The starting design is a 64-residue helical minibinder, modelled against a HigA family addiction module antidote protein from Oceanospirillaceae.

Target sequence: MKSSLHLRKPEHPGRFLDRCYLKAMNINQSDLARELGISRRRINEIVNGQRAITADTALKLSYFFGTHPMIWLEKQQLWELYCVTRHRLR

Starting binder: SLREEMKKYREFVRELKEEYGVTDEEIRRLPPPWIRSMRKIAAEGDPEKLETLKELIVFVLREA

In silico complex, binder last:
């Protein structure tokens, strides 16, 4: 069974954070940055899919939202796998 | 007003309980940002935002 070779383009974890949580909860990036103690620039880069969600950031998000940190880290891993696969499939 | 906002918040919570089976205990476990968002969005009264927030709350509460 060849399931591992057919990766659909996943949503970047930062775009998932924005679409699924920030937009749904009416939380702007400045407020999130303040609550997490992370610069607004770093939050903006994450939300725009330009910066990875690290373990440290995932833990901060999990405390803030009451979610498991693996929600963020699993999506980050899927994104990275897609990027590697896309490169090999040119 | 605060009275009107609280009435809308209570209606939102009632819908969450009736439509999705969410319990009072589950609501009490939600971190403060959720309660603030529930109050804000209930006061706005946008049906699409209300439904989206309900679905997200249920997803987070039922996460394995």
């Amino acid at each position: 069974m060849k399931s591992s070779l057919h990766l659909r383009k996943p949503e970047h974890p930062g775009r998932f954070l924005d679409r699924c949580y920030l937009k749904a909860m009416n939380i702007n990036q400045s407020d999130l940055a303040r609550e997490l103690g992370i610069s607004r620039r770093r939050i903006n880069e994450i939300v725009n899919g330009q910066r990875a969600i690290t373990a440290d950031t995932a833990l901060k998000l999990s405390y803030f939202f009451g979610t498991h940190p693996m929600i963020w880290l699993e999506k980050q891993q899927l994104w990275e796998l897609y990027c590697v696969t896309r490169h090999r499939l040119r | 007003s605060l009275r009107e906002e609280m009435k809308k918040y209570r209606e939102f919570v009632r819908e969450l309980k009736e439509e999705y089976g969410v319990t009072d205990e589950e609501i009490r476990r939600l971190p403060p940002p959720w309660i603030r968002s529930m109050r804000k969005i209930a006061a706005e009264g946008d049906p699409e935002k209300l439904e989206t927030l309900k679905e997200l709350i249920v997803f987070v509460l039922r996460e394995a």

All structures here are predictions, and binding outcomes are computed from them rather than measured. Residues belong to the binder unless marked as the target's.

Helices 3 and 4 face the target. W34, L56 and V60 cover a hydrophobic patch around target Y21 and M25, while P31 and P33 rest against target G66 and F64. S37, K40, I41 and E44 line up along target M25 and N26, and R36 forms a salt bridge with target E35. Each candidate is compared with the parent sequence, the best design so far.

## Candidate 1

R36 in helix 3 pairs with target E35, L53 and F59 in helix 4 graze the hydrophobic patch, and E63 in the tail rests on target I71. Should R36E, L53V, F59E and E63P make binding worse?

Yes, predicted binding is worse, and no reliable pose emerges. Glutamate at 36 would face another negative charge, a plausible cause, though the other substitutions may contribute.

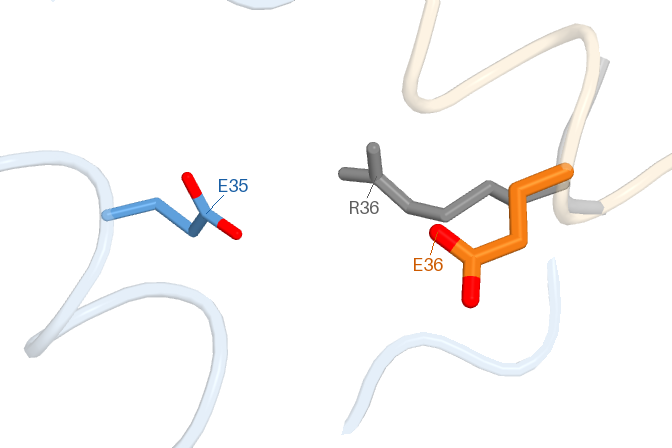
R36E is overlaid on the parent's pose near target E35, with the old side chain gray, the new one orange and target residues blue. These views use one predicted model apiece and draw its polar contacts as dashes; a bond that most other predictions lack is treated as absent in the text.

## Candidate 2

What does E63N do alone, replacing the tail glutamate that lies against target I71?

It enhances predicted binding, and E63N enters the parent sequence. The shorter, neutral asparagine makes no lasting target contact, so the contacts do not explain the gain.

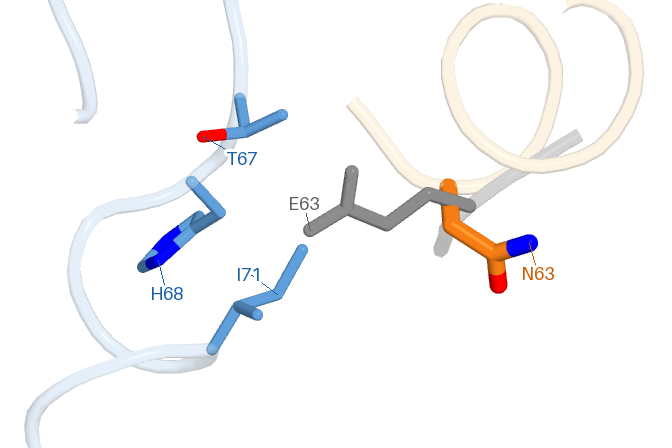
E63N is shown with target T67, H68 and I71.

## Candidate 3

P33 rests on target F64. W34 lies against target Y21, M25 and F65, hydrogen-bonding to the last one's backbone. L56 covers target Y21 and M25, and F59 grazes that tyrosine. Do P33L, W34M, L56M and F59M strengthen the hold?

No, modelled binding gets much weaker, and the pose is uncertain. Methionine lacks tryptophan's broad ring and hydrogen-bond donor, which probably matters, although its effect is not isolated.

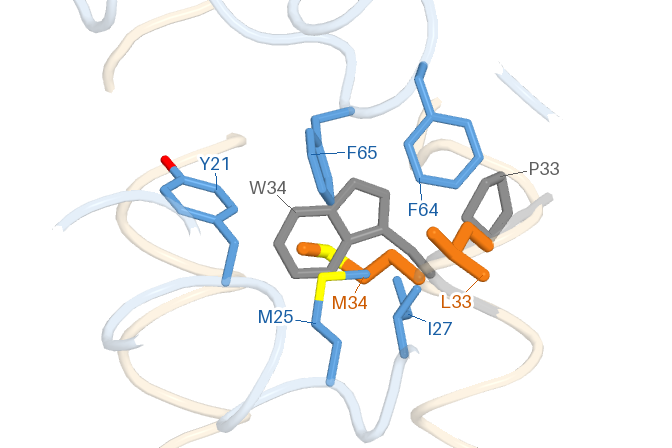
W34M and P33L are overlaid on the parent's pose near target Y21, M25, F64 and F65.

## Candidate 4

W34V changes the tryptophan on the hydrophobic patch, and K49S changes a helix 4 lysine that brushes target N26. Should this candidate bind worse than the parent sequence?

Yes, it is predicted to bind far worse. The binder sits differently, with neither new residue in steady contact. Valine is probably too small to span the surface that tryptophan covers.

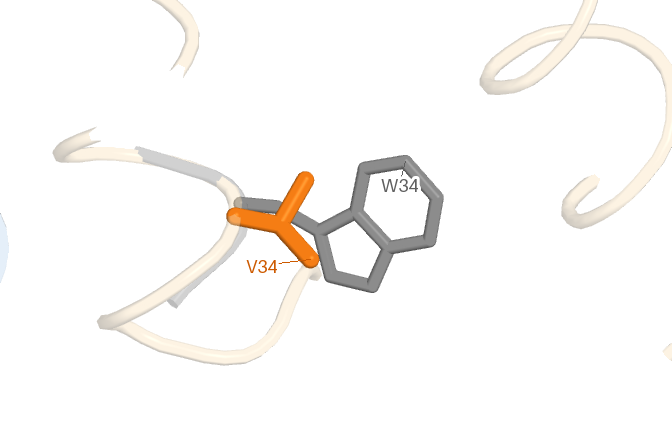
W34V is shown with the parent superimposed on the candidate.

## Candidate 5

P31, in the loop before helix 3, touches target F65 and G66. W34 covers the patch, L53 skims target A24 and M25, and N63 has no regular partner. What do P31F, W34F, L53M and N63Y do?

They greatly impair computed binding. The pose changes, and none of the four holds a contact. An aromatic ring alone may be insufficient at 34, since phenylalanine cannot donate tryptophan's hydrogen bond, but the accompanying substitutions cloud that inference.

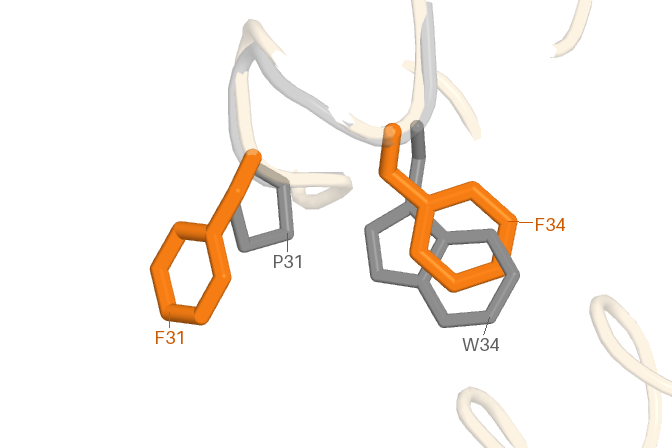
W34F and P31F are shown with the parent superimposed on the candidate.

## Candidate 6

E44 in helix 3 hydrogen-bonds to target N26, while N63 is free of steady contacts. Do E44D and N63L tighten binding?

No, predicted binding is far weaker. D44, perhaps too short, loses the hydrogen bond, and I41 also leaves target N26. L63 settles against target I71. Which of these changes causes the decline is unclear.

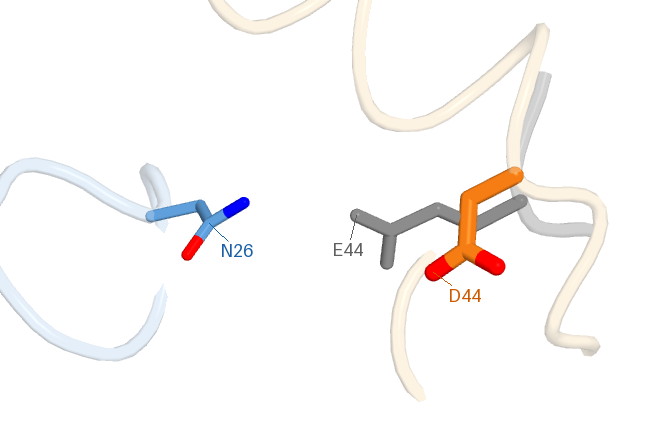
E44D is shown with target N26.

## Candidate 7

I41 lies against target M25 and N26, E44 bonds to that asparagine, and K49 brushes it. L56 covers target Y21 and M25. Should I41T, E44D, K49T and L56S weaken binding?

Yes, the predicted loss is large, with no dependable pose. Small polar residues at 41 and 56 would probably leave the hydrophobic patch poorly covered.

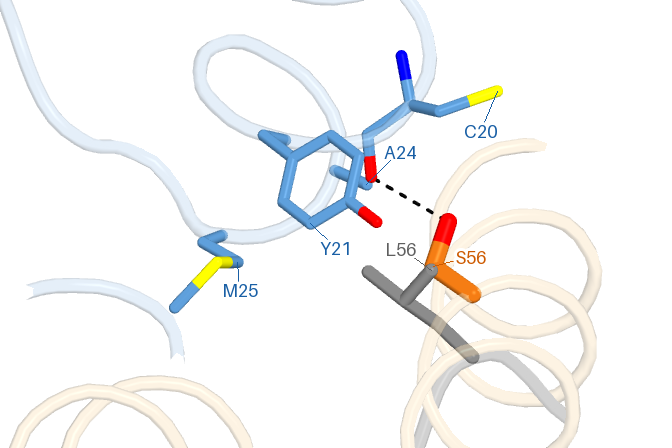
L56S is shown with target C20, Y21, A24 and M25.

## Candidate 8

P31 meets target F65 and G66, R36 pairs with target E35, and T52 and L53 in helix 4 both skim target A24. How do P31I, R36V, T52D and L53Y affect binding?

They severely impair predicted binding, leaving the placement unresolved. Valine cannot form the salt bridge, and a charge or bulky ring beside target A24 may also fit badly.

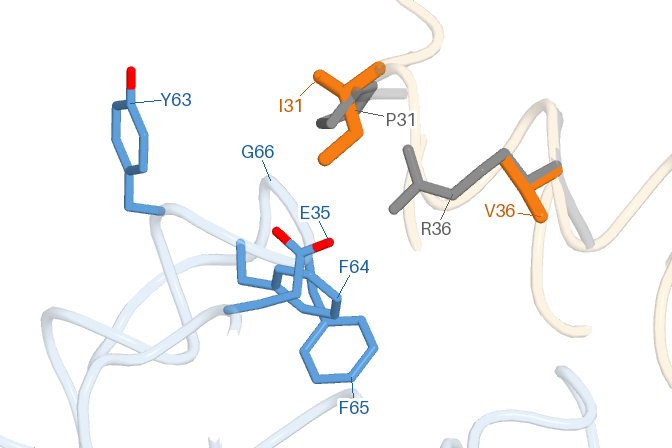
P31I and R36V are overlaid on the parent's pose near target E35 and Y63 through G66.

## Candidate 9

K49 lightly touches target N26, and the terminal A64 grazes target G66. Do K49Q and A64Q strengthen the hold?

Yes, modelled binding strengthens, and both join the parent sequence. Q49 has no steady partner, Q64 still grazes target G66, and E44 loses its bond to target N26. These contacts do not account for the gain, but they suggest that this bond is dispensable.

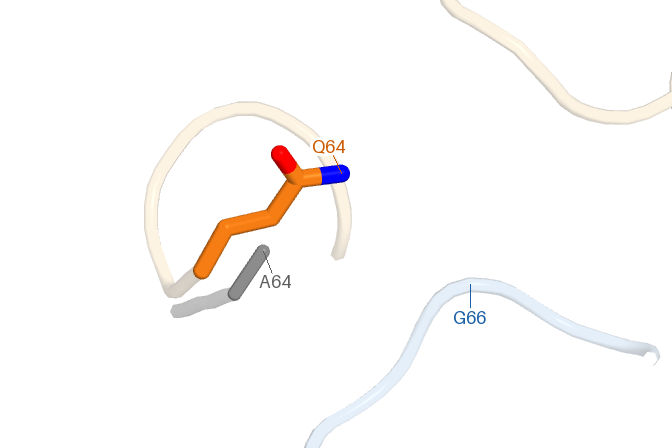
A64Q is shown with target G66.

## Candidate 10

R36 still pairs with target E35, and L53 now rests on target M25. Should R36P with L53M bind worse than the parent sequence?

Yes, far worse in the prediction, which yields no trustworthy pose. Proline removes the positive charge and lacks the backbone NH that a helix normally uses, so it may also distort helix 3. The share due to L53M is unknown.

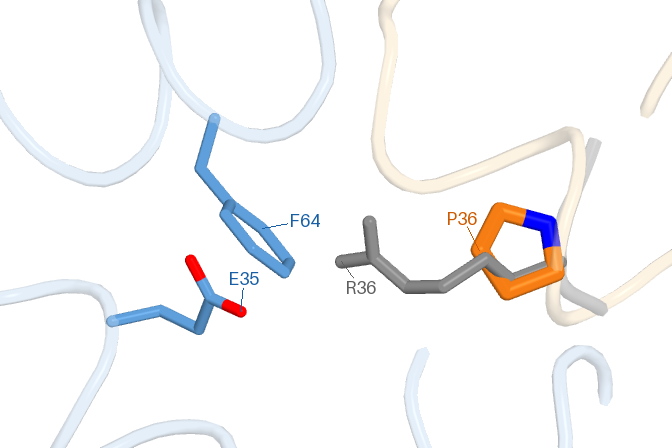
R36P is overlaid on the parent's pose near target E35 and F64.

## Candidate 11

F59 in helix 4 currently has no persistent target contact. What does F59Y do?

It leaves predicted binding about the same, so the parent sequence stays. Y59 only brushes target Y21, suggesting that this edge of the interface has room for a hydroxyl but little use for it.

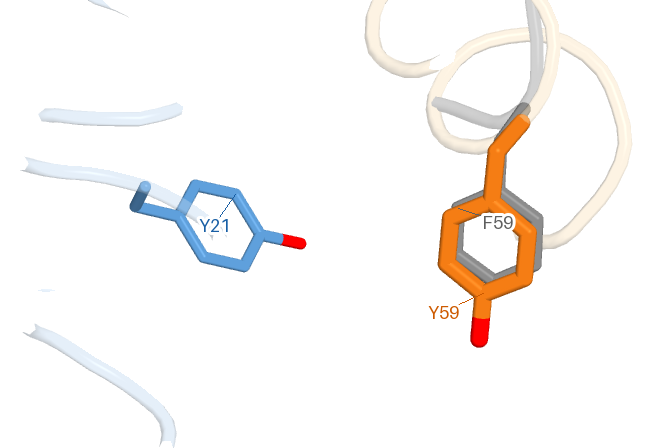
F59Y is shown with target Y21.

## Candidate 12

P33 rests on target F64, K40 grazes target N26, I41 meets target M25 and N26, and L56 covers target Y21 and M25. Do P33T, K40Q, I41S and L56G improve the grip?

No, computed binding falls sharply, and the binder cannot be placed reliably. Lost hydrophobic packing is a likely reason, and glycine may also loosen helix 4.

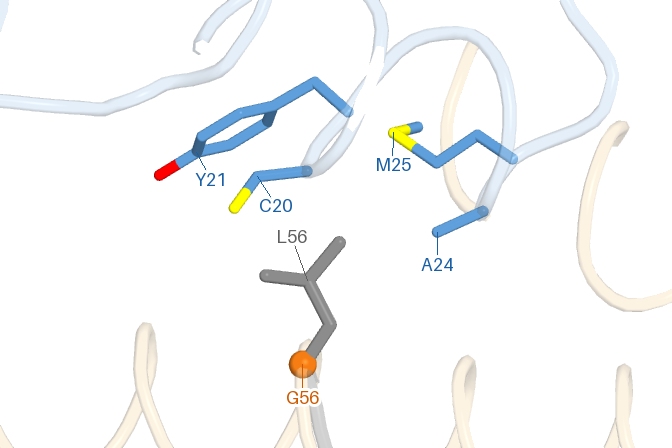
L56G is overlaid on the parent's pose near target C20, Y21, A24 and M25.

## Candidate 13

K40 skims target N26, and L56 sits on target Y21 and M25. Should K40R and L56V make binding worse?

Yes, it is expected to be far worse. R40 hydrogen-bonds to the backbone of target M25 and N26, but V56 meets target C20 and A24 in place of leucine's partners. The R36 salt bridge disappears, as does V60's contact with target T67. The shorter, branched valine may seat the helices poorly, though arginine could also shift them.

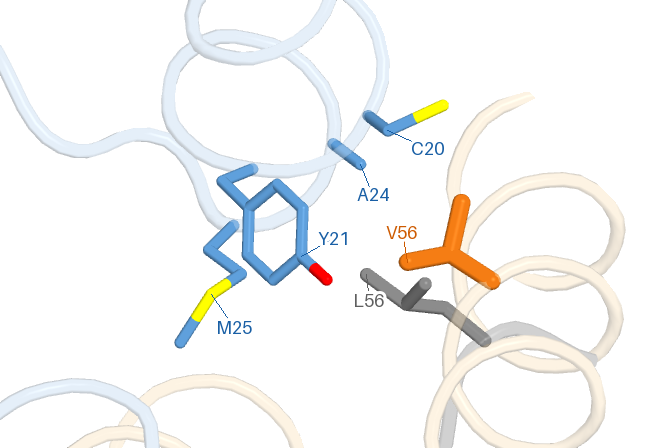
L56V is shown with target C20, Y21, A24 and M25.

## Candidate 14

Along helix 3, P33 touches target F64, W34 covers the patch, and K40 and I41 adjoin target N26. What follows from P33M, W34I, K40T and I41N?

Predicted binding is greatly impaired. The binder adopts another pose, where none of these residues keeps a contact. Losing tryptophan is again a likely contributor, as isoleucine supplies neither its flat surface nor its hydrogen bond.

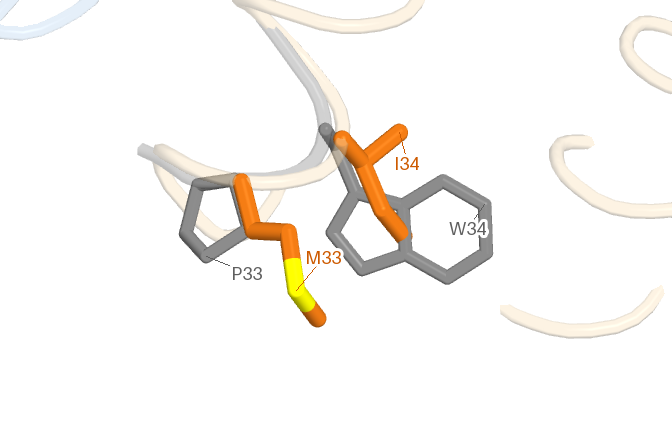
W34I and P33M are shown with the parent superimposed on the candidate.

## Candidate 15

P31 rests on target G66 and I41 on target M25 and N26, while E44 and F59 lack steady partners. Do P31T, I41V, E44Q and F59Y strengthen binding?

Yes, predicted binding strengthens, and all four are carried forward. T31 hydrogen-bonds to the backbone of target F64, and Q44 to target N26. V41 touches the target only lightly, and Y59 has no stable contact. Elsewhere, K40 and Q49 gain bonds to the backbone of target N26 and K23 respectively, and L56 reaches target C20. Better hydrogen bonding around the patch may outweigh the lighter packing at 41.

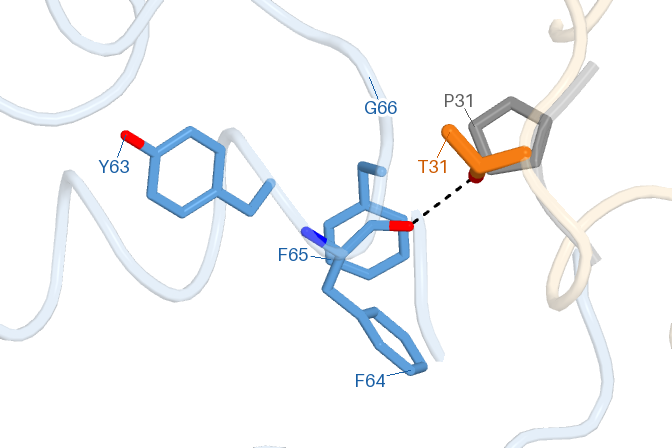
P31T is shown with target Y63, F64, F65 and G66.

## Candidate 16

V41 skims target A24, M25 and N26, and T52 grazes the same alanine. Q44 bonds to target N26 and Q49 to the backbone of target K23. Should V41L, Q44F, Q49E and T52I weaken the hold?

Yes, modelled binding is far worse, and the binder moves to a different surface. L41 meets target E74 and L78, F44 target H68 and M70, and I52 target R8 and P10. E49 pairs with target K75 but lies near the like-charged target E74. Neither F44 nor E49 retains glutamine's hydrogen-bond donor, which may disfavor the original pose.

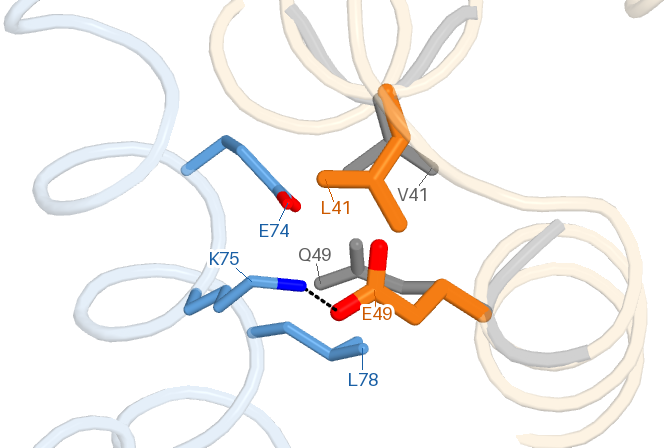
Q49E and V41L are shown near target E74, K75 and L78, with the parent superimposed on the candidate.

## Candidate 17

M6 and Y20 in helix 1 make no regular target contact, P33 rests on target F64, and T52 brushes target A24. What do M6E, Y20K, P33A and T52S do?

They enhance predicted binding and become part of the parent sequence. A33 and S52 keep the same contacts, and E6 and K20 gain none, so the contacts offer no explanation. An effect on the binder's own fold is possible.

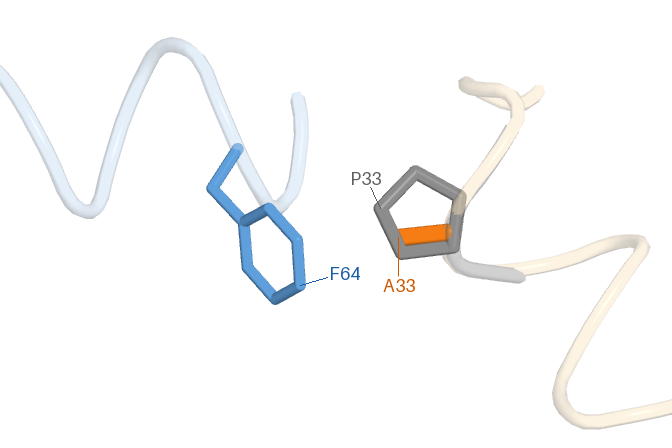
P33A is shown with target F64.

## Candidate 18

R36 pairs with target E35, Q49 bonds to the backbone of target K23, S52 grazes target A24, and L56 covers target C20, Y21 and M25. Do R36T, Q49R, S52A and L56V strengthen binding?

No, computed binding gets weaker. T36 has no steady partner, R49 and A52 merely brush target A24, and V56 only skims the patch. The lost salt bridge, hydrogen bond and leucine packing could each contribute.

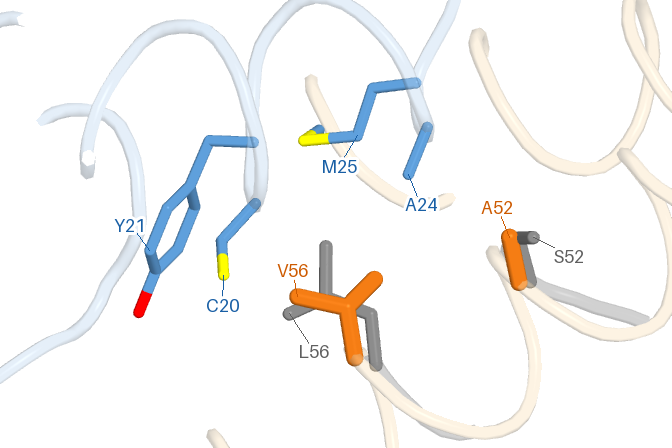
L56V and S52A are shown with target C20, Y21, A24 and M25.

## The resulting design

Candidate 17 is the best overall, with a confidently modelled interface and far better predicted binding than the start. It carries M6E, Y20K, P31T, P33A, I41V, E44Q, K49Q, T52S, F59Y, E63N and A64Q.

Final sequence: SLREEEKKYREFVRELKEEKGVTDEEIRRLTPAWIRSMRKVAAQGDPEQLESLKELIVYVLRNQ

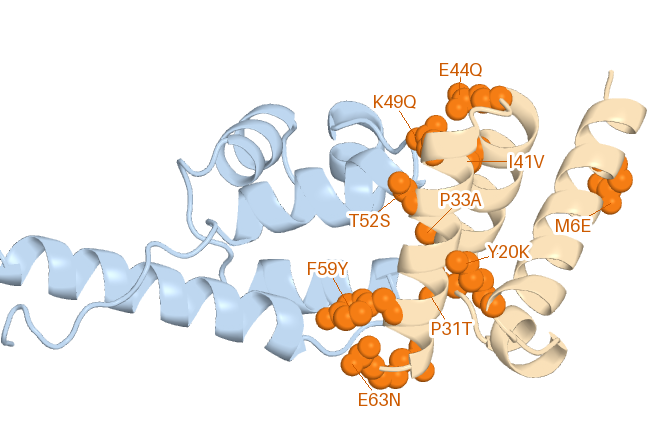
The final complex has the target in pale blue and the binder in pale orange, with side chains that differ from the start as orange spheres.

## What this target wants

The predictions favor a hydrophobic center over target Y21 and M25: tryptophan at 34, which also bonds to the backbone of target F65, and leucine at 56, supported by L53 and V60. Beside it, they favor arginine at 36, opposite target E35. Every candidate replacing W34, R36 or L56 fares worse, although each also carries other substitutions.

Around that center, the favored design uses hydrogen-bonding side chains. T31, S37, K40 and Q49 engage the backbone of target F64, M25, N26 and K23 respectively, and Q44 bonds to target N26. Alanine suffices at 33 and valine at 41, position 59 accepts phenylalanine or tyrosine, and asparagine is preferred to glutamate at 63.

The predictions argue against shrinking 34 or 56, even conservatively, removing the positive charge at 36, or giving up the glutamines at 44 and 49 together. More tentatively, they also disfavor polar residues at 41.